# Mutating a nanobody against a Geomicrobium PTS-regulatory domain protein

Target, a PTS-regulatory domain protein from unclassified Geomicrobium: MSIQERLELLLNGDVISQKAASITSKAADRLPKNASTDHVTMLVTHLATALTRMERGEELDKPAPALVKEVEAMSIKPEIQNELVWIEEQVGSNLPEEERIFLKIHYATLFNQ

Starting nanobody, numbered sequentially along the chain: QVKLEESGGGLVQAGGSLRLSCAASGSTIFISKIGWFRQAPGKEREFVADINIFDSGKYYADSVKGRFTIYRDNYKNTVYLQMNSLKPEDTAVYYCNAHNFKIGEDYWGQGTQVTVSS

Co-folded model of the target and the binder:
Amino acid sequence: MSIQERLELLLNGDVISQKAASITSKAADRLPKNASTDHVTMLVTHLATALTRMERGEELDKPAPALVKEVEAMSIKPEIQNELVWIEEQVGSNLPEEERIFLKIHYATLFNQ
Amino acid sequence: QVKLEESGGGLVQAGGSLRLSCAASGSTIFISKIGWFRQAPGKEREFVADINIFDSGKYYADSVKGRFTIYRDNYKNTVYLQMNSLKPEDTAVYYCNAHNFKIGEDYWGQGTQVTVSS
């Protein structure tokens, strides 16, 4: 199943919004050409769902404190920080710190970190 | 590596309840799902339930739907399986399982015995 087919499935089920689907599709286009399809699918599903929950005023899931410590100890590549900034520009606001933690995990699998 | 420690098993009468716990420690950064499998003597290990760490999505085997509830305590990095309306056929060793989505590998706890008497 392609990324576009995945997004269309989520849209048709009202799981994600049109805005979330558009931002997520563009985020996927920014990934390295050799990124694993499974890892891209994990990111796409998570990001589109999280953005939709934010738009709808729904509470996002929070990472366990131990997981936060693991991620904060990670030396992330500048490319990952660039992607997070770009997403915030598309959304028009800062991402909750808890969501930045999950996104760093997903992007770490995509940028060979 | 992630380490999984199960607890909460025991002996209970049919119709009773137990809560299993799976504490995850060590390297948890790429764990996408934590869940439970069970194995009765002479049978294959079977899926019971799991929870997705990123979105809290939950899946149940048909045989336990409506009786078992999986949930996690974000504060303690622990996943629970609340088992209600227990039947003798629920008797098994219950194993915690964690999936690392970066490398596609599964990790297992040592198991905890659940025995449901009639």

All structures and binding outcomes here are computer predictions, not measurements.

## Gly26→His + Asp55→Asn + Lys102→Leu

What happens when all three nanobody CDRs change at once?

Prediction: Binding is far weaker than for the starting design, our first reference. There, Lys102 lies against target Thr109 and hydrogen-bonds with His39 and Gln113, while Gly26 and Asp55 only graze target Glu70 and Asp61, respectively. The variant has no reliable pose, and no single mutation can be blamed.

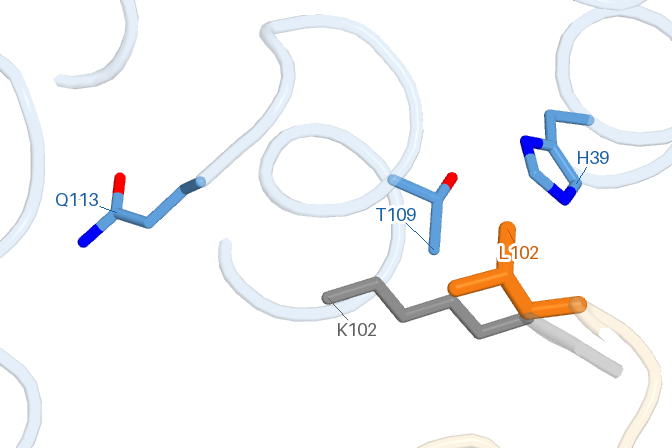
Lys102→Leu overlaid on the earlier pose near His39, Thr109 and Gln113, with the old side chain gray, the new orange and target residues blue. Throughout, dashed lines are the polar contacts of just the one model drawn; the text counts only contacts that most of the models share.

## Gly26→Leu

Does CDR1 benefit from a side chain here?

Prediction: This is expected to reduce affinity sharply. Gly26 only brushes target Glu70, so lost contacts hardly explain the uncertain pose. The loop may need glycine's small size or backbone freedom.

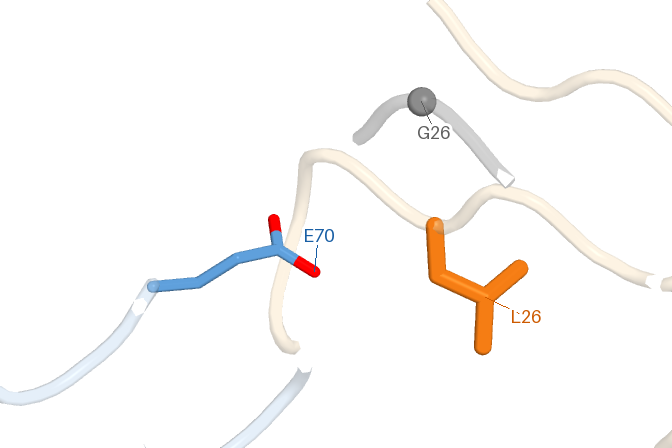
Gly26→Leu overlaid on the earlier pose beside target Glu70.

## Phe30→Val

How does a smaller hydrophobic residue fare in CDR1?

Prediction: Predicted binding is greatly reduced, with no dependable pose. Phe30 covers target Ile105, Ala108 and Thr109, a helical patch that valine is probably too short to span.

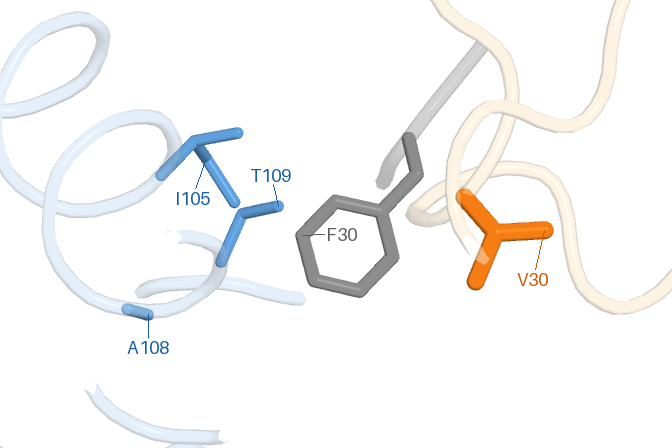
Phe30→Val with target Ile105, Ala108 and Thr109.

## Phe54→Leu

Can leucine stand in for this CDR2 ring?

Prediction: Affinity is predicted to be much lower. Phe54 nestles against target Met42, Phe102, Ile105 and His106. Leucine may fit that surface poorly, but the variant's placement is too uncertain to tell.

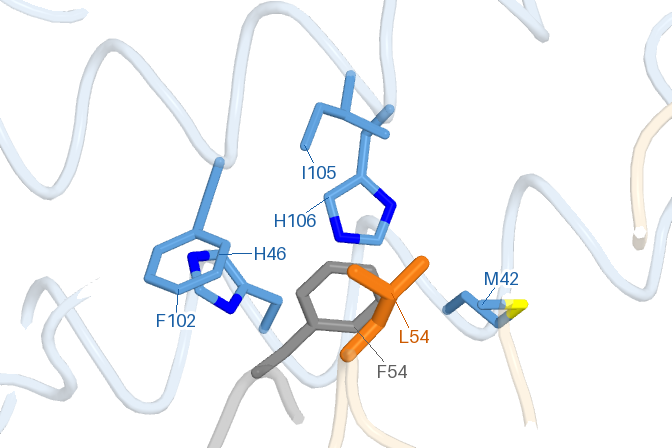
Phe54→Leu with target Met42, His46, Phe102, Ile105 and His106.

## Phe30→Leu + Phe54→Trp + Phe101→Gln

What if three phenylalanines are exchanged together?

Prediction: The combination is predicted to be strongly deleterious and yields no trustworthy pose. All three rings touch target Ile105, with CDR3's Phe101 also meeting Met42, His106 and Thr109. Reshaping so much hydrophobic surface plausibly disrupts the fit, though the individual effects are unknown.

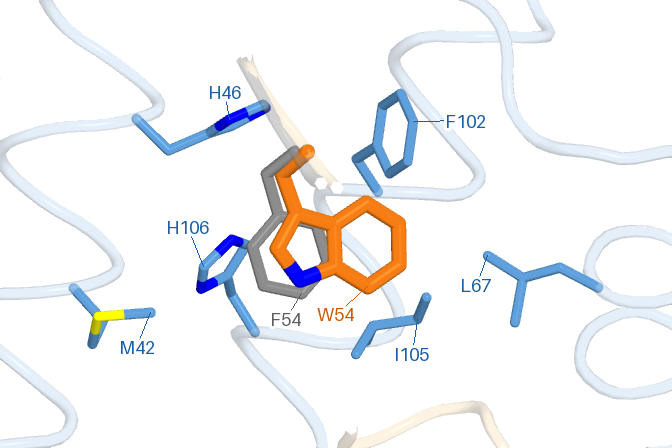
Phe54→Trp overlaid on the earlier pose among target Met42, His46, Leu67, Phe102, Ile105 and His106.

## Thr28→Gly

What does removing this CDR1 side chain do?

Prediction: Predicted binding is much weaker, and the pose is unresolved. Thr28 hydrogen-bonds to target Glu70 through both backbone and side chain. Glycine removes the hydroxyl, but perhaps more importantly it may loosen the backbone facing Glu70.

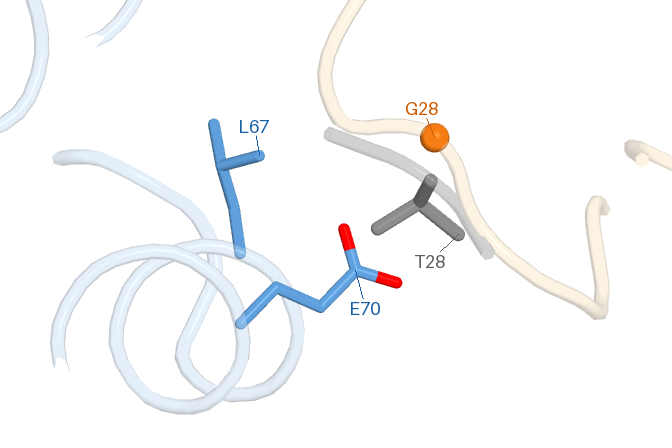
Thr28→Gly with target Leu67 and Glu70.

## Thr28→Pro + Ile29→Arg + Phe54→Met

How do two CDR1 mutations combine with one in CDR2?

Prediction: Predicted affinity is far lower, with no convincing pose. Proline lacks the backbone NH that could bond to target Glu70, arginine brings charge to Ile29's largely hydrophobic surroundings, and methionine replaces Phe54's ring. Any of these could contribute.

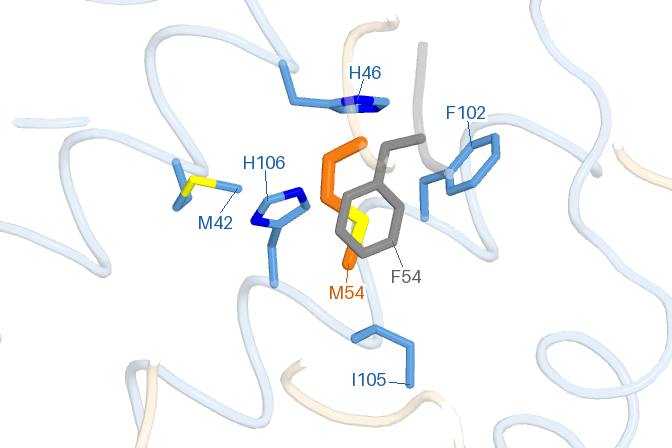
Phe54→Met with target Met42, His46, Phe102, Ile105 and His106.

## Ile29→Leu

Does moving a branch in this CDR1 side chain matter?

Prediction: The mutation is expected to enhance affinity greatly, and this variant becomes the reference. Ile29 touches target Leu67, Glu70, Val71, Met74 and Ile105. Leucine gives up Leu67 and Val71 but keeps the rest, including the backbone bond to Glu70, and nanobody Ser27 gains a hydrogen bond to Glu70. Leucine's shape may let the loop settle more comfortably.

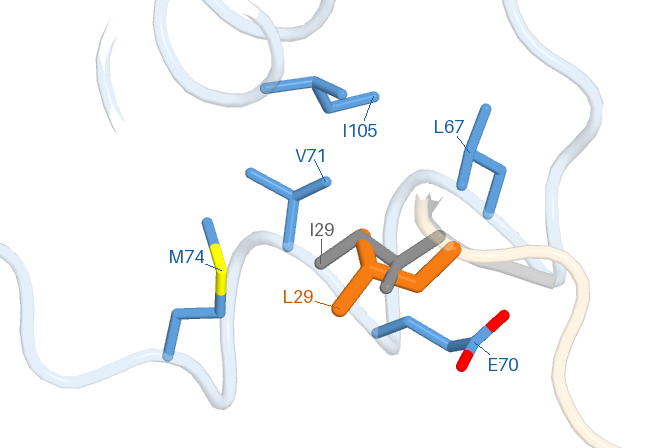
Ile29→Leu with target Leu67, Glu70, Val71, Met74 and Ile105.

## Thr28→Leu

What about leucine at the neighboring position?

Prediction: Predicted binding is improved, so Leu28 joins Leu29 in the reference. The backbone hydrogen bond to target Glu70 survives while threonine's side-chain bond disappears, suggesting the hydroxyl is dispensable here. The contacts do not explain the gain.

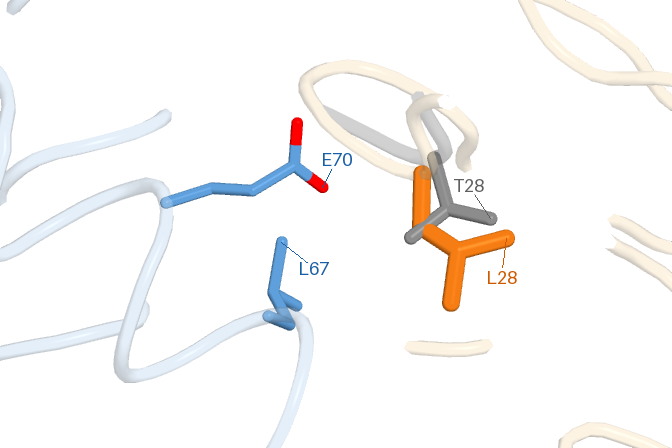
Thr28→Leu with target Leu67 and Glu70.

## Phe54→Gly

What follows when this CDR2 side chain is removed entirely?

Prediction: Predicted binding is essentially unchanged, and the reference keeps Phe54. The ring's packing is lost, but Gly54's backbone bonds to target Asp61, Asp55's backbone bonds to target Arg53, and Leu29 regains contact with target Ile105. Glycine may allow a compensating loop shape unavailable to leucine, though leucine was tried with a different CDR1.

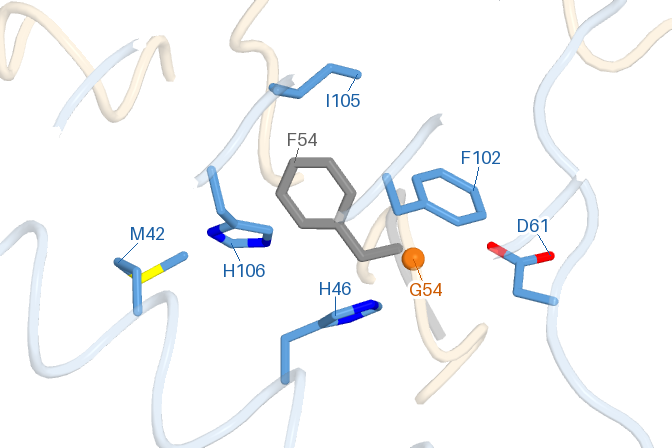
Phe54→Gly with target Met42, His46, Asp61, Phe102, Ile105 and His106.

## Ser56→Lys

How does a positive charge fare here in CDR2?

Prediction: Predicted affinity is lower, so serine stays. Ser56 hydrogen-bonds to Asp61 in a target loop. Lysine lies against that aspartate, forming a salt bridge and a backbone bond. These contacts do not explain the decline; immobilizing and desolvating lysine may cost more than they return.

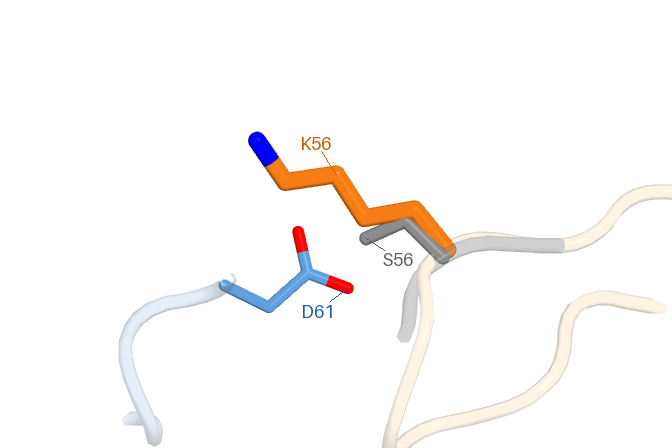
Ser56→Lys with target Asp61.

## Phe101→Leu

Is leucine equivalent to phenylalanine in CDR3?

Prediction: The swap is predicted to be highly deleterious. Leucine keeps target Met42, Thr109 and the backbone bond to His39, and now leans on His39, but loses Ile105 and His106. Nanobody Lys102 also loses its backbone bond to His39. The ring seems needed to bridge this surface and position the loop.

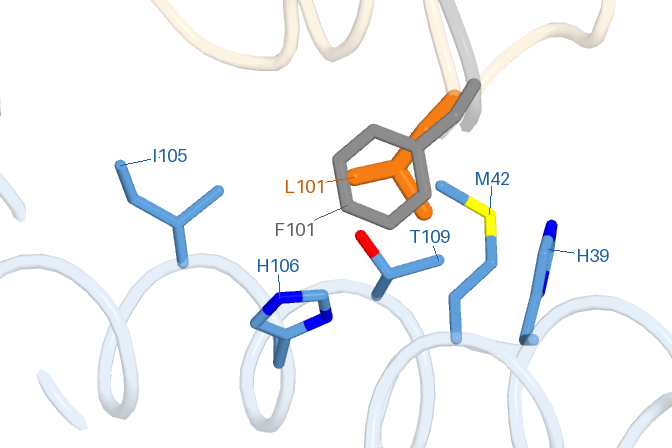
Phe101→Leu with target His39, Met42, Ile105, His106 and Thr109.

## Leu29→Ala + Lys58→Thr + Lys102→Arg

What comes of shortening two side chains and enlarging a third?

Prediction: Predicted binding is much weaker. Ala29 still meets target Glu70 but loses Met74. Arg102 keeps Thr109 and bonds to Gln113's backbone, but drops the His39 bond. Position 58, in CDR2, makes no lasting contact either way. Nanobody Ser27, Phe30 and Ser56 also lose their contacts with Glu70, Thr109 and Asp61, respectively, suggesting a broad loosening that cannot be assigned to one mutation.

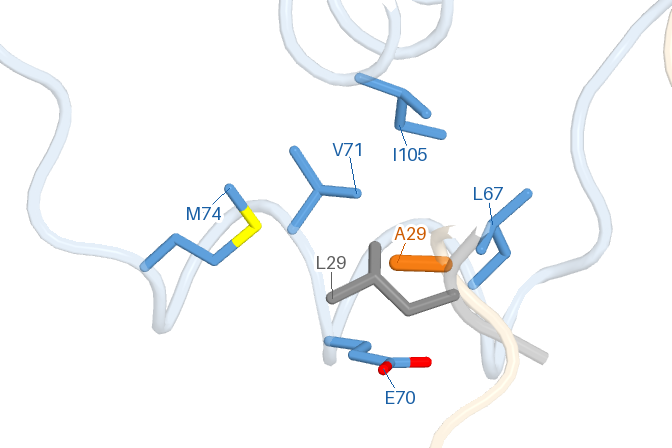
Leu29→Ala with target Leu67, Glu70, Val71, Met74 and Ile105.

## Phe54→Arg + Asp55→Lys + Phe101→Ile

What does a more positive CDR2 do alongside a CDR3 mutation?

Prediction: This is expected to reduce affinity substantially, and no credible pose emerges. Asp55 only skims target Arg53 and Asp61, but both replaced rings contact target Met42, Ile105 and His106. Losing that packing or adding charge nearby could be responsible.

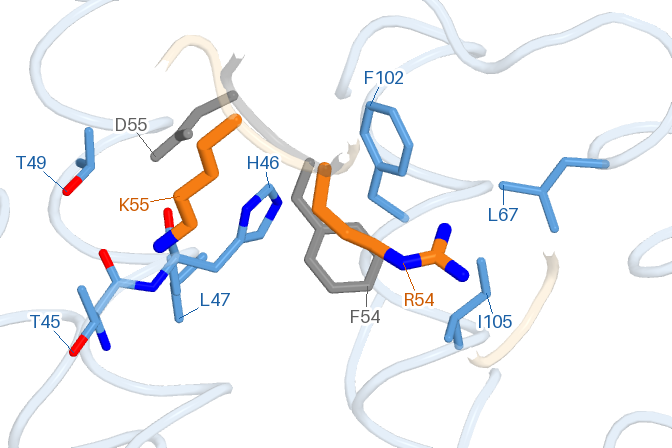
Phe54→Arg and Asp55→Lys overlaid on the earlier pose near target Thr45, His46, Leu47, Thr49, Leu67, Phe102 and Ile105.

## Leu29→His

How does a polar ring fare at this CDR1 position?

Prediction: Predicted binding is severely reduced, leaving the pose in doubt. Leu29 rests on target Met74 while its backbone bonds to Glu70. Histidine's flat, polar ring probably suits this hydrophobic contact poorly.

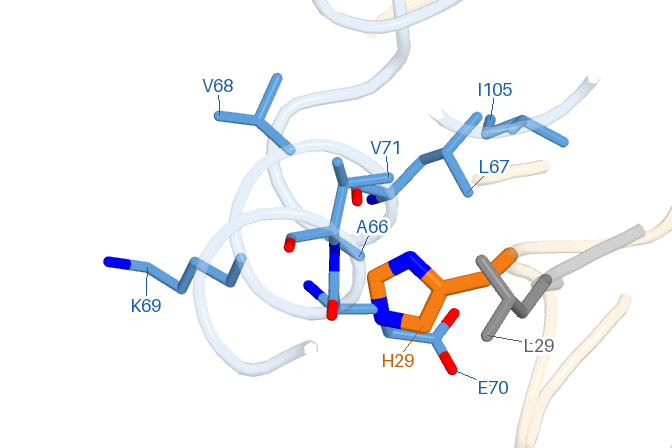
Leu29→His overlaid on the earlier pose near target Ala66 through Val71 and Ile105.

## Leu28→Phe + Phe54→Gly + Gly104→Asn

What happens when CDR1 gains a ring, CDR2 loses one and CDR3 gains an amide?

Prediction: Predicted binding is stronger, and all three mutations enter the reference. Phe28 keeps the backbone bond to target Glu70 and adds packing on Ala66, while Leu29 regains packing on Glu70. Gly54 trades the ring's contacts for backbone bonds to target His46 and Asp61. Asp55's backbone bonds to target Arg53, and framework Arg72 forms a salt bridge with Asp61. Position 104 has no lasting contact before or after. Since Phe54→Gly alone is predicted to be neutral, the gain presumably involves one or both of its companions.

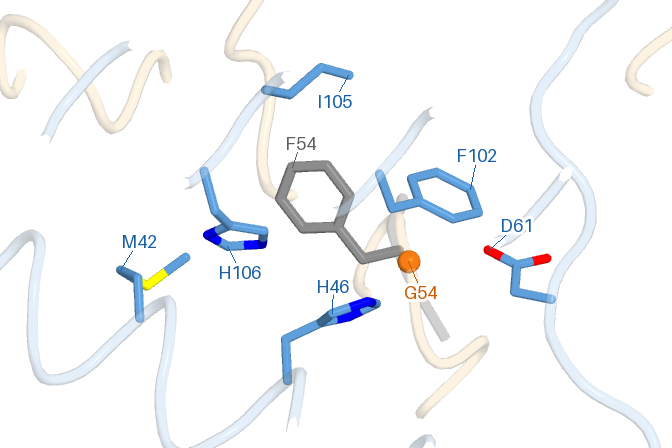
Phe54→Gly with target Met42, His46, Asp61, Phe102, Ile105 and His106.

## What this target wants

The best design carries Thr28→Phe + Ile29→Leu + Phe54→Gly + Gly104→Asn. Its modelled interface is confident, and its predicted affinity is far higher than the starting design's.

Final nanobody: QVKLEESGGGLVQAGGSLRLSCAASGSFLFISKIGWFRQAPGKEREFVADINIGDSGKYYADSVKGRFTIYRDNYKNTVYLQMNSLKPEDTAVYYCNAHNFKINEDYWGQGTQVTVSS

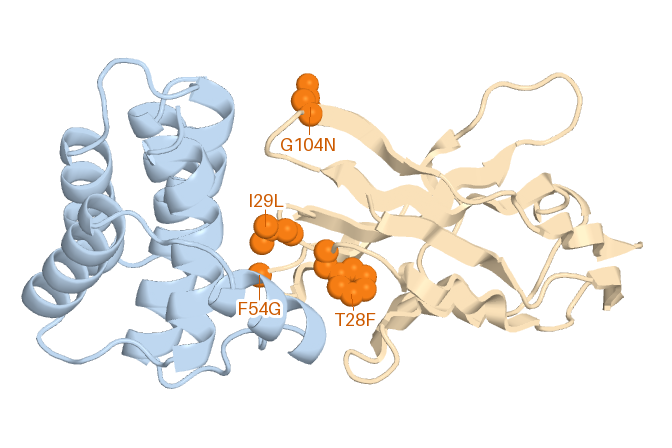
The final complex, with the target pale blue, the nanobody pale orange and side chains that differ from the start as orange spheres.

The predictions favor hydrophobic coverage around target Ile105: leucine at nanobody position 29, which also reaches Met74, and phenylalanines at 30 and 101, which both reach Thr109. Position 28 does well with a sizeable hydrophobic residue.

Around this core they favor hydrogen bonds, many from backbone. Nanobody residues 27 to 29 hold target Glu70, and 101 and 102 hold His39. Position 54 accepts either phenylalanine for packing or glycine for backbone bonding, while small, polar Ser56 suits target Asp61. The framework also contributes: Arg72 pairs with Asp61, and Asn74 and Tyr75 meet the target loop and helix from Lys62 to Pro65.

The predictions argue against leucine at 26 or 54, glycine at 28, histidine at 29, lysine at 56, and shrinking the ring positions to valine at 30 or leucine at 101.